# Mutating a nanobody against a RidA family protein

The target was a RidA family protein from Actinomycetes.

Target sequence: MTITHINASAGATLTPAVVVGDLVYTAGQVGIDPTTGATPDDFAAEVELALEALESVLADAGSDLSSIVKASCFVTDISLVPVFNEVYRARIPEPRPARSTIEARLVPPYRFEIEVVARVRTATERRP

Starting nanobody (the binder), numbered sequentially along the chain: EVQLVESGGGLVQPGGSLRLSCTTSTSDAPILFQGWYRQAPGKQRELVASINLFGNKYYADSMKGRFTISRDNARNTVFLEMNNLTTEDTAVYYCNARFGSEKKKEKDYWGQGTQVTVSS

A model of the two together, with the target as the first chain:
């Protein structure tokens, strides 16, 4: 079974995504504006950026948001979950993956983090 | 105090290549984001490329395929490889780093810039 490290770099503590057979395992993704490095004050906007980063990492591994099979979600405060769910439902298509959500301290200043396991898309499912 | 030192700028002919380096002094706070920006005369500073703490890379559309950002974590150095340069790439190039804080105060640092000049 082949293991492929997507966007690995020498000396890095982690790899953004690892492909094992037809499964993609992603590193955690947080809401960082890729053009400024800032995290928005608005929590919904923070979640949106995290999901955009996740989508980009999955695309580099030949996958997408519709191919997720398991999502592991972390919030710094469980009271944030209703807003997280609203953004999540707008971006993650049905049928939605298995999911766990827990409260945890994260690297400041982030309030939300997500990592997933997804399938690599088949050639028929890859739409340019 | 965090210091960023850029190097590698200079004069190059069209079609040529340059490698910029930015070394960050040590800090107790984690680096959340490192970016390369540029500012041409009479223009606004614009993002060229960035890399975050998870290794996710981003490139401005006009740089895709020509520029590559990379990082040597052991040396706290971020690089910008610039290929197939044109006169439109002439600018001062700045590195940027954002650090996390337990007090929710992100700290944002800029280098002094390095001049890249592409002329025939």
């Amino acid at each position: 079974m082949t293991i492929t490290h997507i966007n690995a770099s020498a000396g890095a503590t982690l790899t953004p995504a690892v492909v094992v057979g037809d499964l993609v395992y992603t590193a955690g993704q947080v809401g960082i504006d890729p053009t400024t490095g800032a995290t928005p004050d608005d929590f919904a906007a923070e979640v949106e950026l995290a999901l955009e980063a996740l989508e980009s990492v999955l695309a580099d591994a030949g996958s997408d948001l519709s191919s997720i099979v398991k999502a592991s979600c972390f919030v710094t405060d469980i009271s944030l979950v209703p807003v997280f769910n609203e953004v999540y439902r707008a971006r993650i298509p049905e049928p939605r993956p298995a999911r766990s959500t827990i409260e945890a301290r994260l690297v400041p200043p982030y309030r939300f983090e997500i990592e997933v396991v997804a399938r690599v898309r088949t050639a028929t499912e890859r739409r340019p | 105090e965090v210091q960023l030192v850029e190097s590698g700028g200079g004069l190059v002919q069209p079609g040529g290549s340059l490698r910029l380096s930015c070394t960050t002094s040590t800090s107790d706070a984690p680096i959340l984001f490192q970016g390369w920006y540029r500012q041409a005369p009479g223009k606004q500073r614009e993002l060229v490329a960035s890399i975050n703490l998870f290794g996710n890379k981003y490139y401005a559309d006009s740089m895709k395929g020509r520029f590559t950002i990379s990082r040597d974590n052991a040396r706290n150095t971020v690089f910008l490889e610039m290929n197939n340069l044109t006169t439109e790439d002439t600018a001062v190039y700045y590195c940027n780093a954002r650090f996390g804080s337990e007090k929710k105060k992100e700290k944002d640092y800029w280098g002094q810039g390095t001049q890249v000049t592409v002329s025939s």

All structures and binding effects described here were computed, not measured.

## F33Y+S50R+F54Y

The binder's Phe33 (CDR1) lay against the target's Pro34, Thr36 and Gly37. In CDR2, Ser50 hydrogen-bonded to Pro34's backbone, and Phe54 covered the target's Leu14, Gly28 and Val30. With these mutations, the binder was predicted to bind far less readily. No reliable complex emerged; all three larger side chains could have caused crowding.

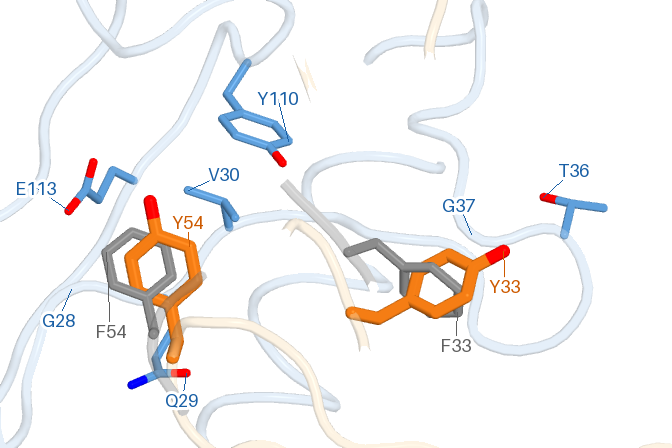
F54Y and F33Y near target Gly28, Val30, Thr36 and Gly37, with old side chains gray, new ones orange and target residues blue. Throughout, dashed lines are the polar contacts of just the one model drawn; the text goes by what most predictions agree on, which may be fewer bonds.

## F33E

This mutation replaced only the ring resting on the target's Pro34, Thr36 and Gly37. It severely compromised predicted affinity. The binder could not be placed reliably, probably because a carboxylate is costly to bury and cannot replace an aromatic face.

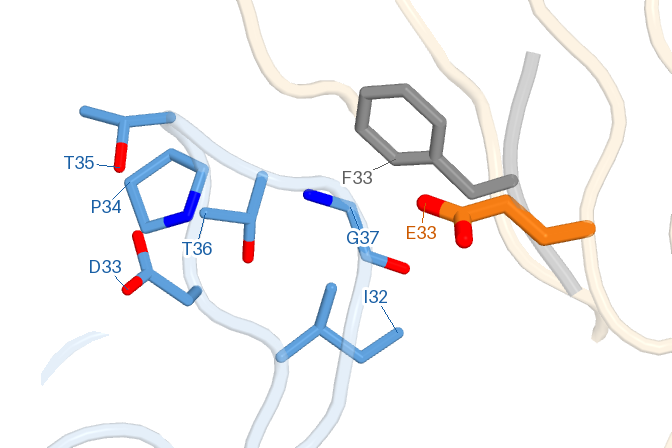
F33E beside target residues Ile32 to Gly37.

## L32Q+F33W+R98I

Binder Leu32 touched target Tyr110, Phe33 covered the Pro34 loop, and Arg98 (CDR3) met target Gly37 and Ala38, hydrogen-bonding to the glycine's backbone. The variant showed reduced predicted binding. Gln32 and Trp33 kept their predecessors' contacts and added hydrogen bonds, but Ile98 only leaned on Gly37. Losing arginine's bond may have outweighed those gains.

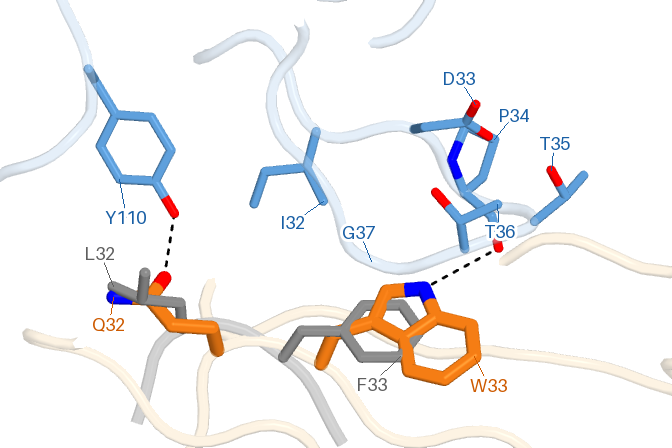
F33W and L32Q with target Pro34, Thr36, Gly37 and Tyr110.

## L32F+N56S

Binder Leu32 rested on target Tyr110, and Asn56 (CDR2) hydrogen-bonded to target Gln29. Predicted binding was sharply down. No credible complex formed to show whether the bulkier ring or the shorter serine was responsible.

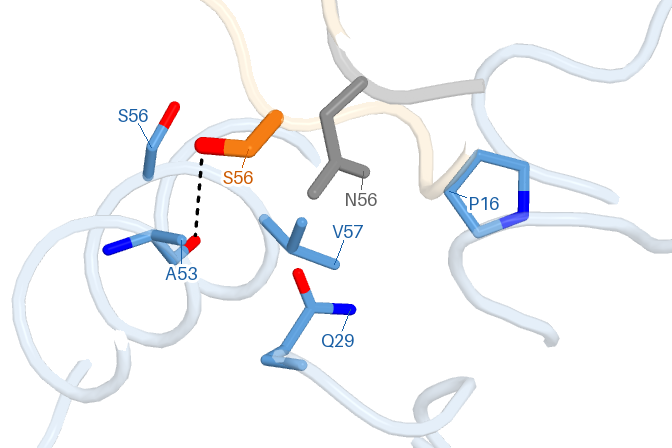
N56S near target Gln29, Ala53, Ser56 and Val57.

## L32I+L53Y

Beside the Leu32 contact with target Tyr110, binder Leu53 (CDR2) grazed target Ile32, Val107 and Tyr110. This mutant was expected to bind less readily. Tyr53 reached Val107 and binder Lys57 bonded to target Ser9, but position 32 loosened, and binder Phe54 and Asn73 lost target Leu14 and Gly11. Isoleucine's branching near the backbone may have fitted poorly.

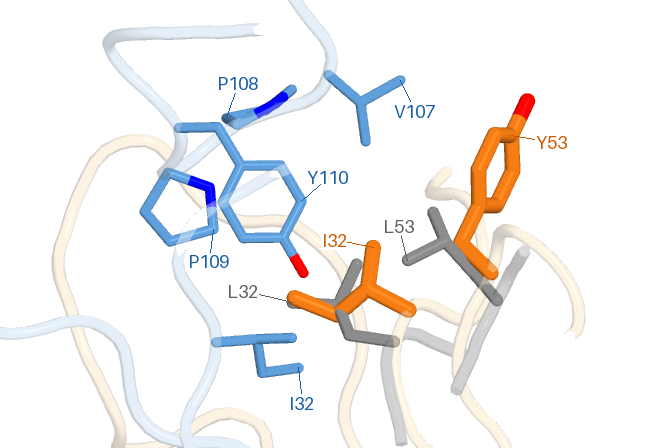
L32I and L53Y facing target Ile32, Val107 and Tyr110.

## Y58F+E106D

Binder Tyr58 (CDR2) lay over target Pro34 and Thr35, while Glu106 (CDR3) touched target Pro109. The mutations spared predicted affinity, and the starting design remained the incumbent. Phe58 kept both contacts and Asp106 held none, suggesting that neither the hydroxyl nor the Pro109 contact mattered much.

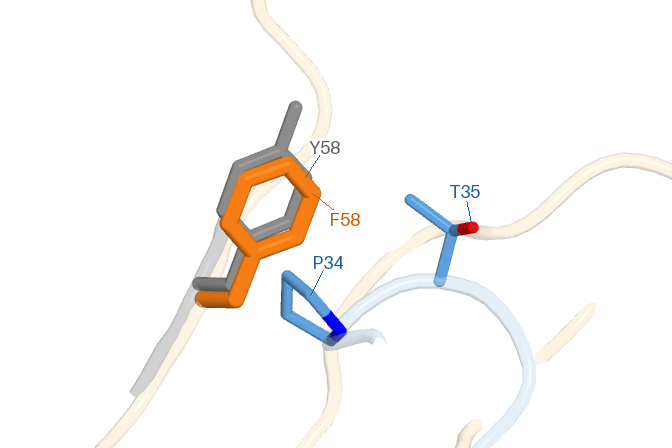
Y58F over target Pro34 and Thr35.

## F33S+F54P+N56G

Binder Phe33 covered the target's Pro34 loop, Phe54 its Leu14, Gly28 and Val30, and Asn56 bonded to its Gln29. The variant showed weaker modelled binding. Ser33 lost contact, Gly56 kept only glancing ones, and Pro54's backbone bonded to Gln29. The binder shifted, making some new contacts but losing Leu32's grip and Ser50's hydrogen bond. Removing so much side chain probably unseated it.

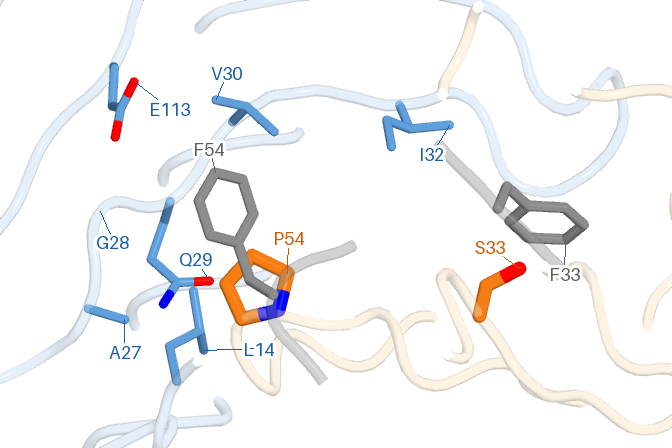
F54P and F33S with target Leu14, Gly28, Gln29, Val30 and Ile32.

## Y58H+S101D+E102P

Binder Tyr58 covered target Pro34 and Thr35; Ser101 and Glu102 (CDR3) only brushed target Pro108. Predicted binding was flat, so the incumbent stayed. His58 retained Pro34, Asp101 made no lasting contact, and Pro102 remained peripheral. A smaller ring apparently sufficed at 58.

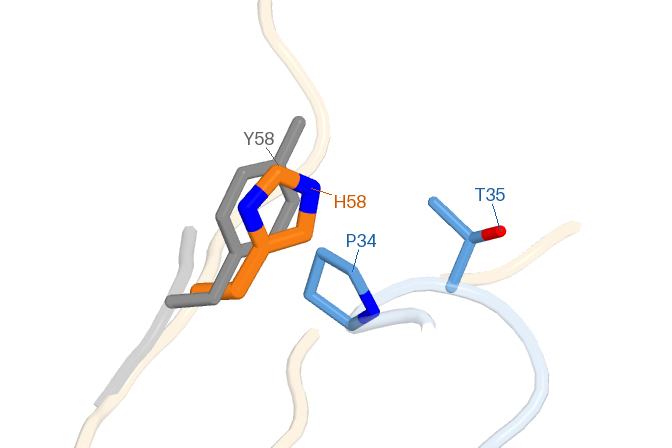
Y58H beside target Pro34 and Thr35.

## L53P+G100P

Binder Leu53 skimmed target Ile32, Val107 and Tyr110, and Gly100 (CDR3) skimmed target Pro108. The mutant was predicted to bind much less readily. It found no dependable placement. Since such light contacts offered little to lose, proline may have distorted one or both loops.

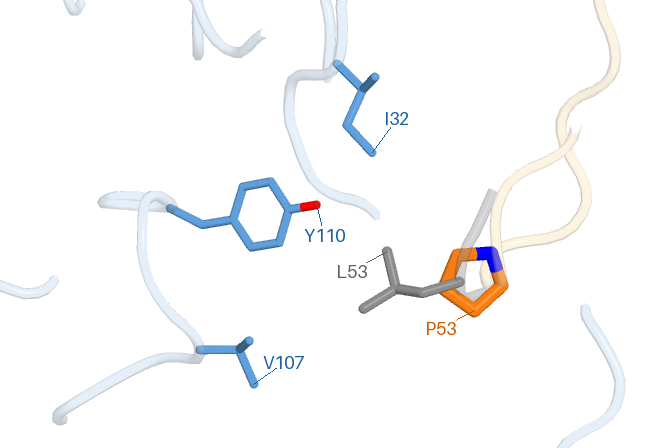
L53P near target Ile32, Val107 and Tyr110.

## L53I+N56H

Binder Leu53 sat at the edge of the target's Val107 patch, and Asn56 bonded to target Gln29. These mutations compromised predicted affinity. Ile53 fell out of contact, while His56 traded the hydrogen bond for a touch on target Val57, perhaps too little compensation.

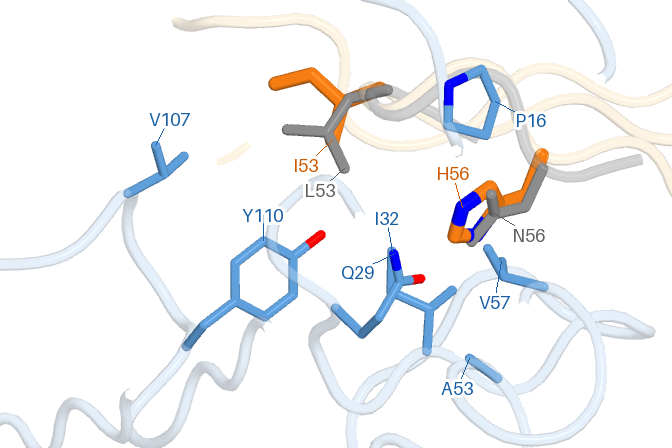
N56H and L53I with target Gln29, Ile32, Val57 and Val107.

## Y58L

Only the binder ring over target Pro34 and Thr35 was replaced. The variant showed greatly reduced predicted binding. No trustworthy complex was obtained. Since phenylalanine and histidine had been tolerated, a flat ring against proline seemed to matter more than hydrophobicity alone.

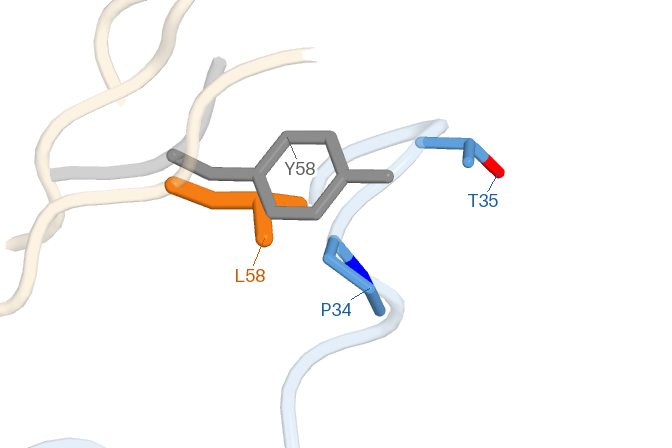
Y58L next to target Pro34 and Thr35.

## P30I+L53F+F54T

Binder Pro30 (CDR1) and Leu53 both grazed target Val107, while Phe54 covered target Leu14, Gly28 and Val30. Predicted binding was up, and this mutant became the incumbent. Ile30 met Val107, and Phe53 spanned target Val30, Ile32, Val107 and Tyr110; Thr54 made only light contacts. Binder Lys57 bonded to target Ser9, and framework Asn73 exchanged packing for a backbone hydrogen bond with target Gly11. Filling the hydrophobic patch plausibly helped, though no mutation was isolated.

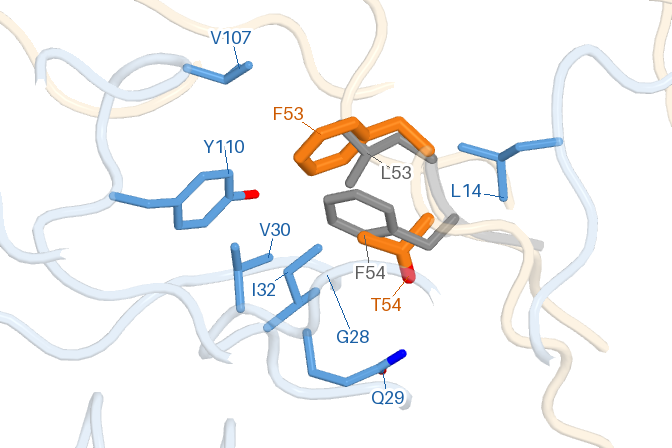
F54T and L53F with target Leu14, Val30, Ile32, Val107 and Tyr110.

## L32I+S50G

In the new incumbent, Leu32 still touched target Tyr110 and Ser50 bonded to target Pro34's backbone. So mutated, the binder was expected to bind far less readily. Its Ile32 kept Tyr110, but Gly50 lost contact. Framework Tyr37 moved its hydrogen bond from target Thr35 to Thr36, and Phe33 and Phe53 lost target Thr36 and Ile32, respectively. Serine's hydroxyl may have held the target loop in register.

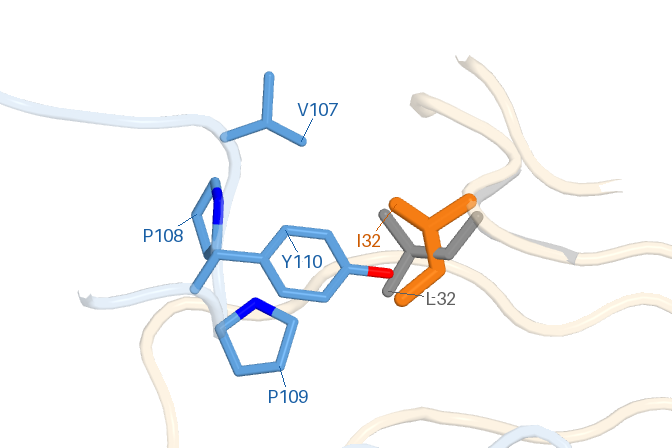
L32I facing target Val107, Pro108, Pro109 and Tyr110.

## N56Y+K57R

In CDR2, Asn56 hydrogen-bonded to target Gln29, and Lys57 to target Ser9. The mutations boosted predicted affinity and were carried forward. Tyr56 reached target Pro34 and the helical Ala53, Ser56 and Val57, while Arg57 lay against and bonded to target Asn7. Binder Thr54 settled onto target Gly28 and took over the Gln29 bond. This broader coverage apparently outweighed losing Arg98's contact with target Ala38 and a salt bridge from binder Glu102 to target Arg105.

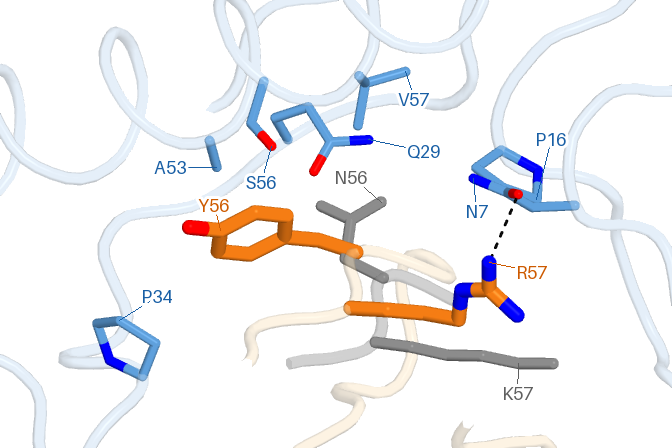
N56Y and K57R with target Asn7, Gln29, Ala53, Ser56 and Val57.

## N52Q

Binder Asn52 (CDR2) rested against target Ile32. The variant showed improved predicted binding and became the incumbent. Gln52 kept that contact and added a hydrogen bond to Ile32's backbone, probably because one extra methylene brought its amide within reach.

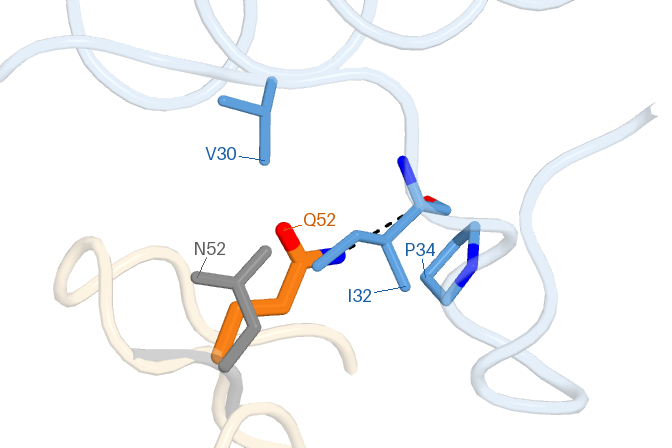
N52Q beside target Val30, Ile32 and Pro34.

## F53V+Y58D

Binder Phe53 spanned target Val30, Ile32, Val107 and Tyr110, and Tyr58 covered target Pro34 and Thr35. Predicted binding was down. Val53 merely brushed target Leu14, and Asp58 kept only Pro34. New CDR1 contacts with target Val107 and Ile32 apparently could not replace two rings.

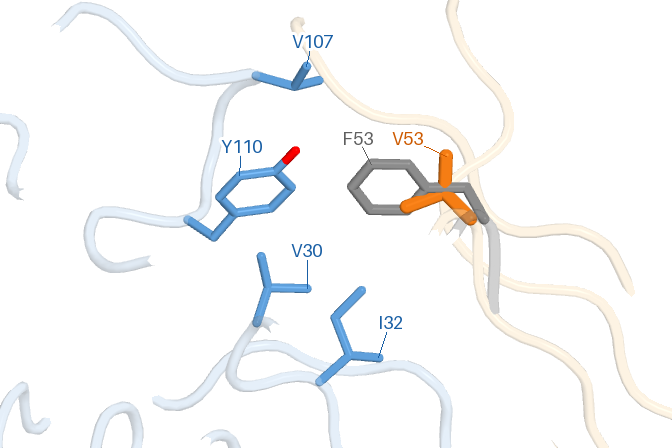
F53V near target Val30, Ile32, Val107 and Tyr110.

## L32A+Y56T+Y58F

Binder Leu32 touched target Tyr110, Tyr56 lay along the target helix, and Tyr58 covered target Pro34 and Thr35. This mutant was predicted to bind less readily. Ala32 hardly reached Tyr110; Thr56 bonded to target Gln29 but lost target Ser56. Binder Asn73 gained contacts, while Gln52 lost its hydrogen bond and Phe53 and Thr54 each lost a partner. Phe58 held its contacts, as it had before, pointing to the two shortened side chains.

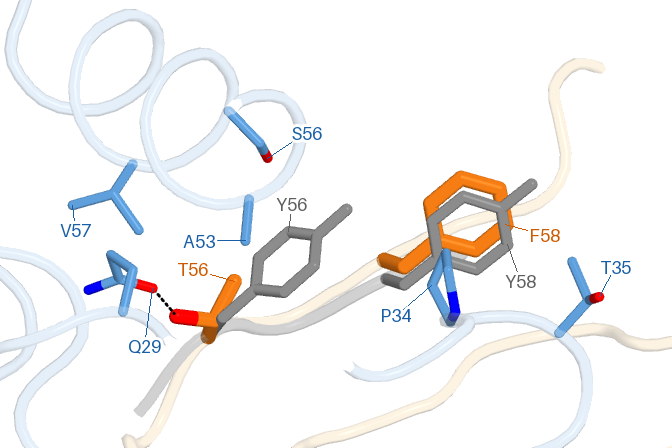
Y56T and Y58F with target Gln29, Pro34, Thr35, Ala53, Ser56 and Val57.

## The final design

The best design carried P30I+N52Q+L53F+F54T+N56Y+K57R. Its predicted binding was far better than the starting nanobody's, and its confidently modelled interface included the salt bridge from binder Glu102 to target Arg105.

Final sequence: EVQLVESGGGLVQPGGSLRLSCTTSTSDAIILFQGWYRQAPGKQRELVASIQFTGYRYYADSMKGRFTISRDNARNTVFLEMNNLTTEDTAVYYCNARFGSEKKKEKDYWGQGTQVTVSS

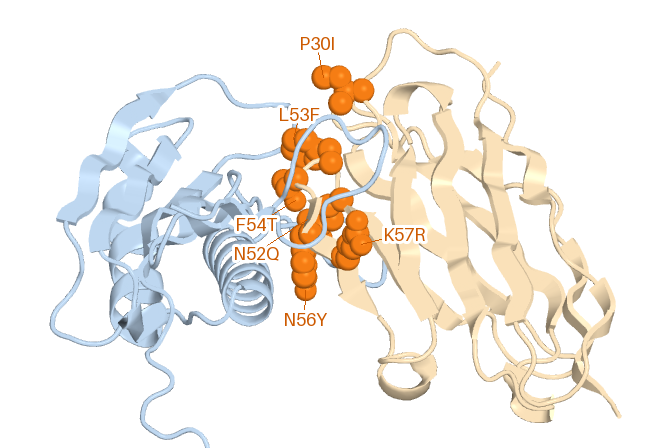
The final complex, with the target pale blue, the binder pale orange and side chains differing from the start as orange spheres.

## What this target wants

The predictions favored a close grip on the target loop from Ile32 to Gly37. The binder supplied rings at 33 and 58, framework Leu47 against target Thr35, and hydrogen bonds to the loop's backbone from Tyr37, Ser50, Gln52 and Arg98.

Around that grip, they favored binder Leu32 against target Tyr110, Phe53 on the hydrophobic patch, a small polar Thr54 at target Gln29, Tyr56 along the helix and Arg57 at target Asn7. Those at 53, 54, 56 and 57 arrived in combinations, so their individual worth remained uncertain. Binder positions 101, 102 and 106 seemed tolerant in the starting design.

The clearest things to avoid, according to the predictions, were glutamate at binder position 33 and leucine at 58. Mutants that replaced Leu32, Ser50 or Arg98, or put prolines at 53 and 100, also fared worse, though each carried several mutations.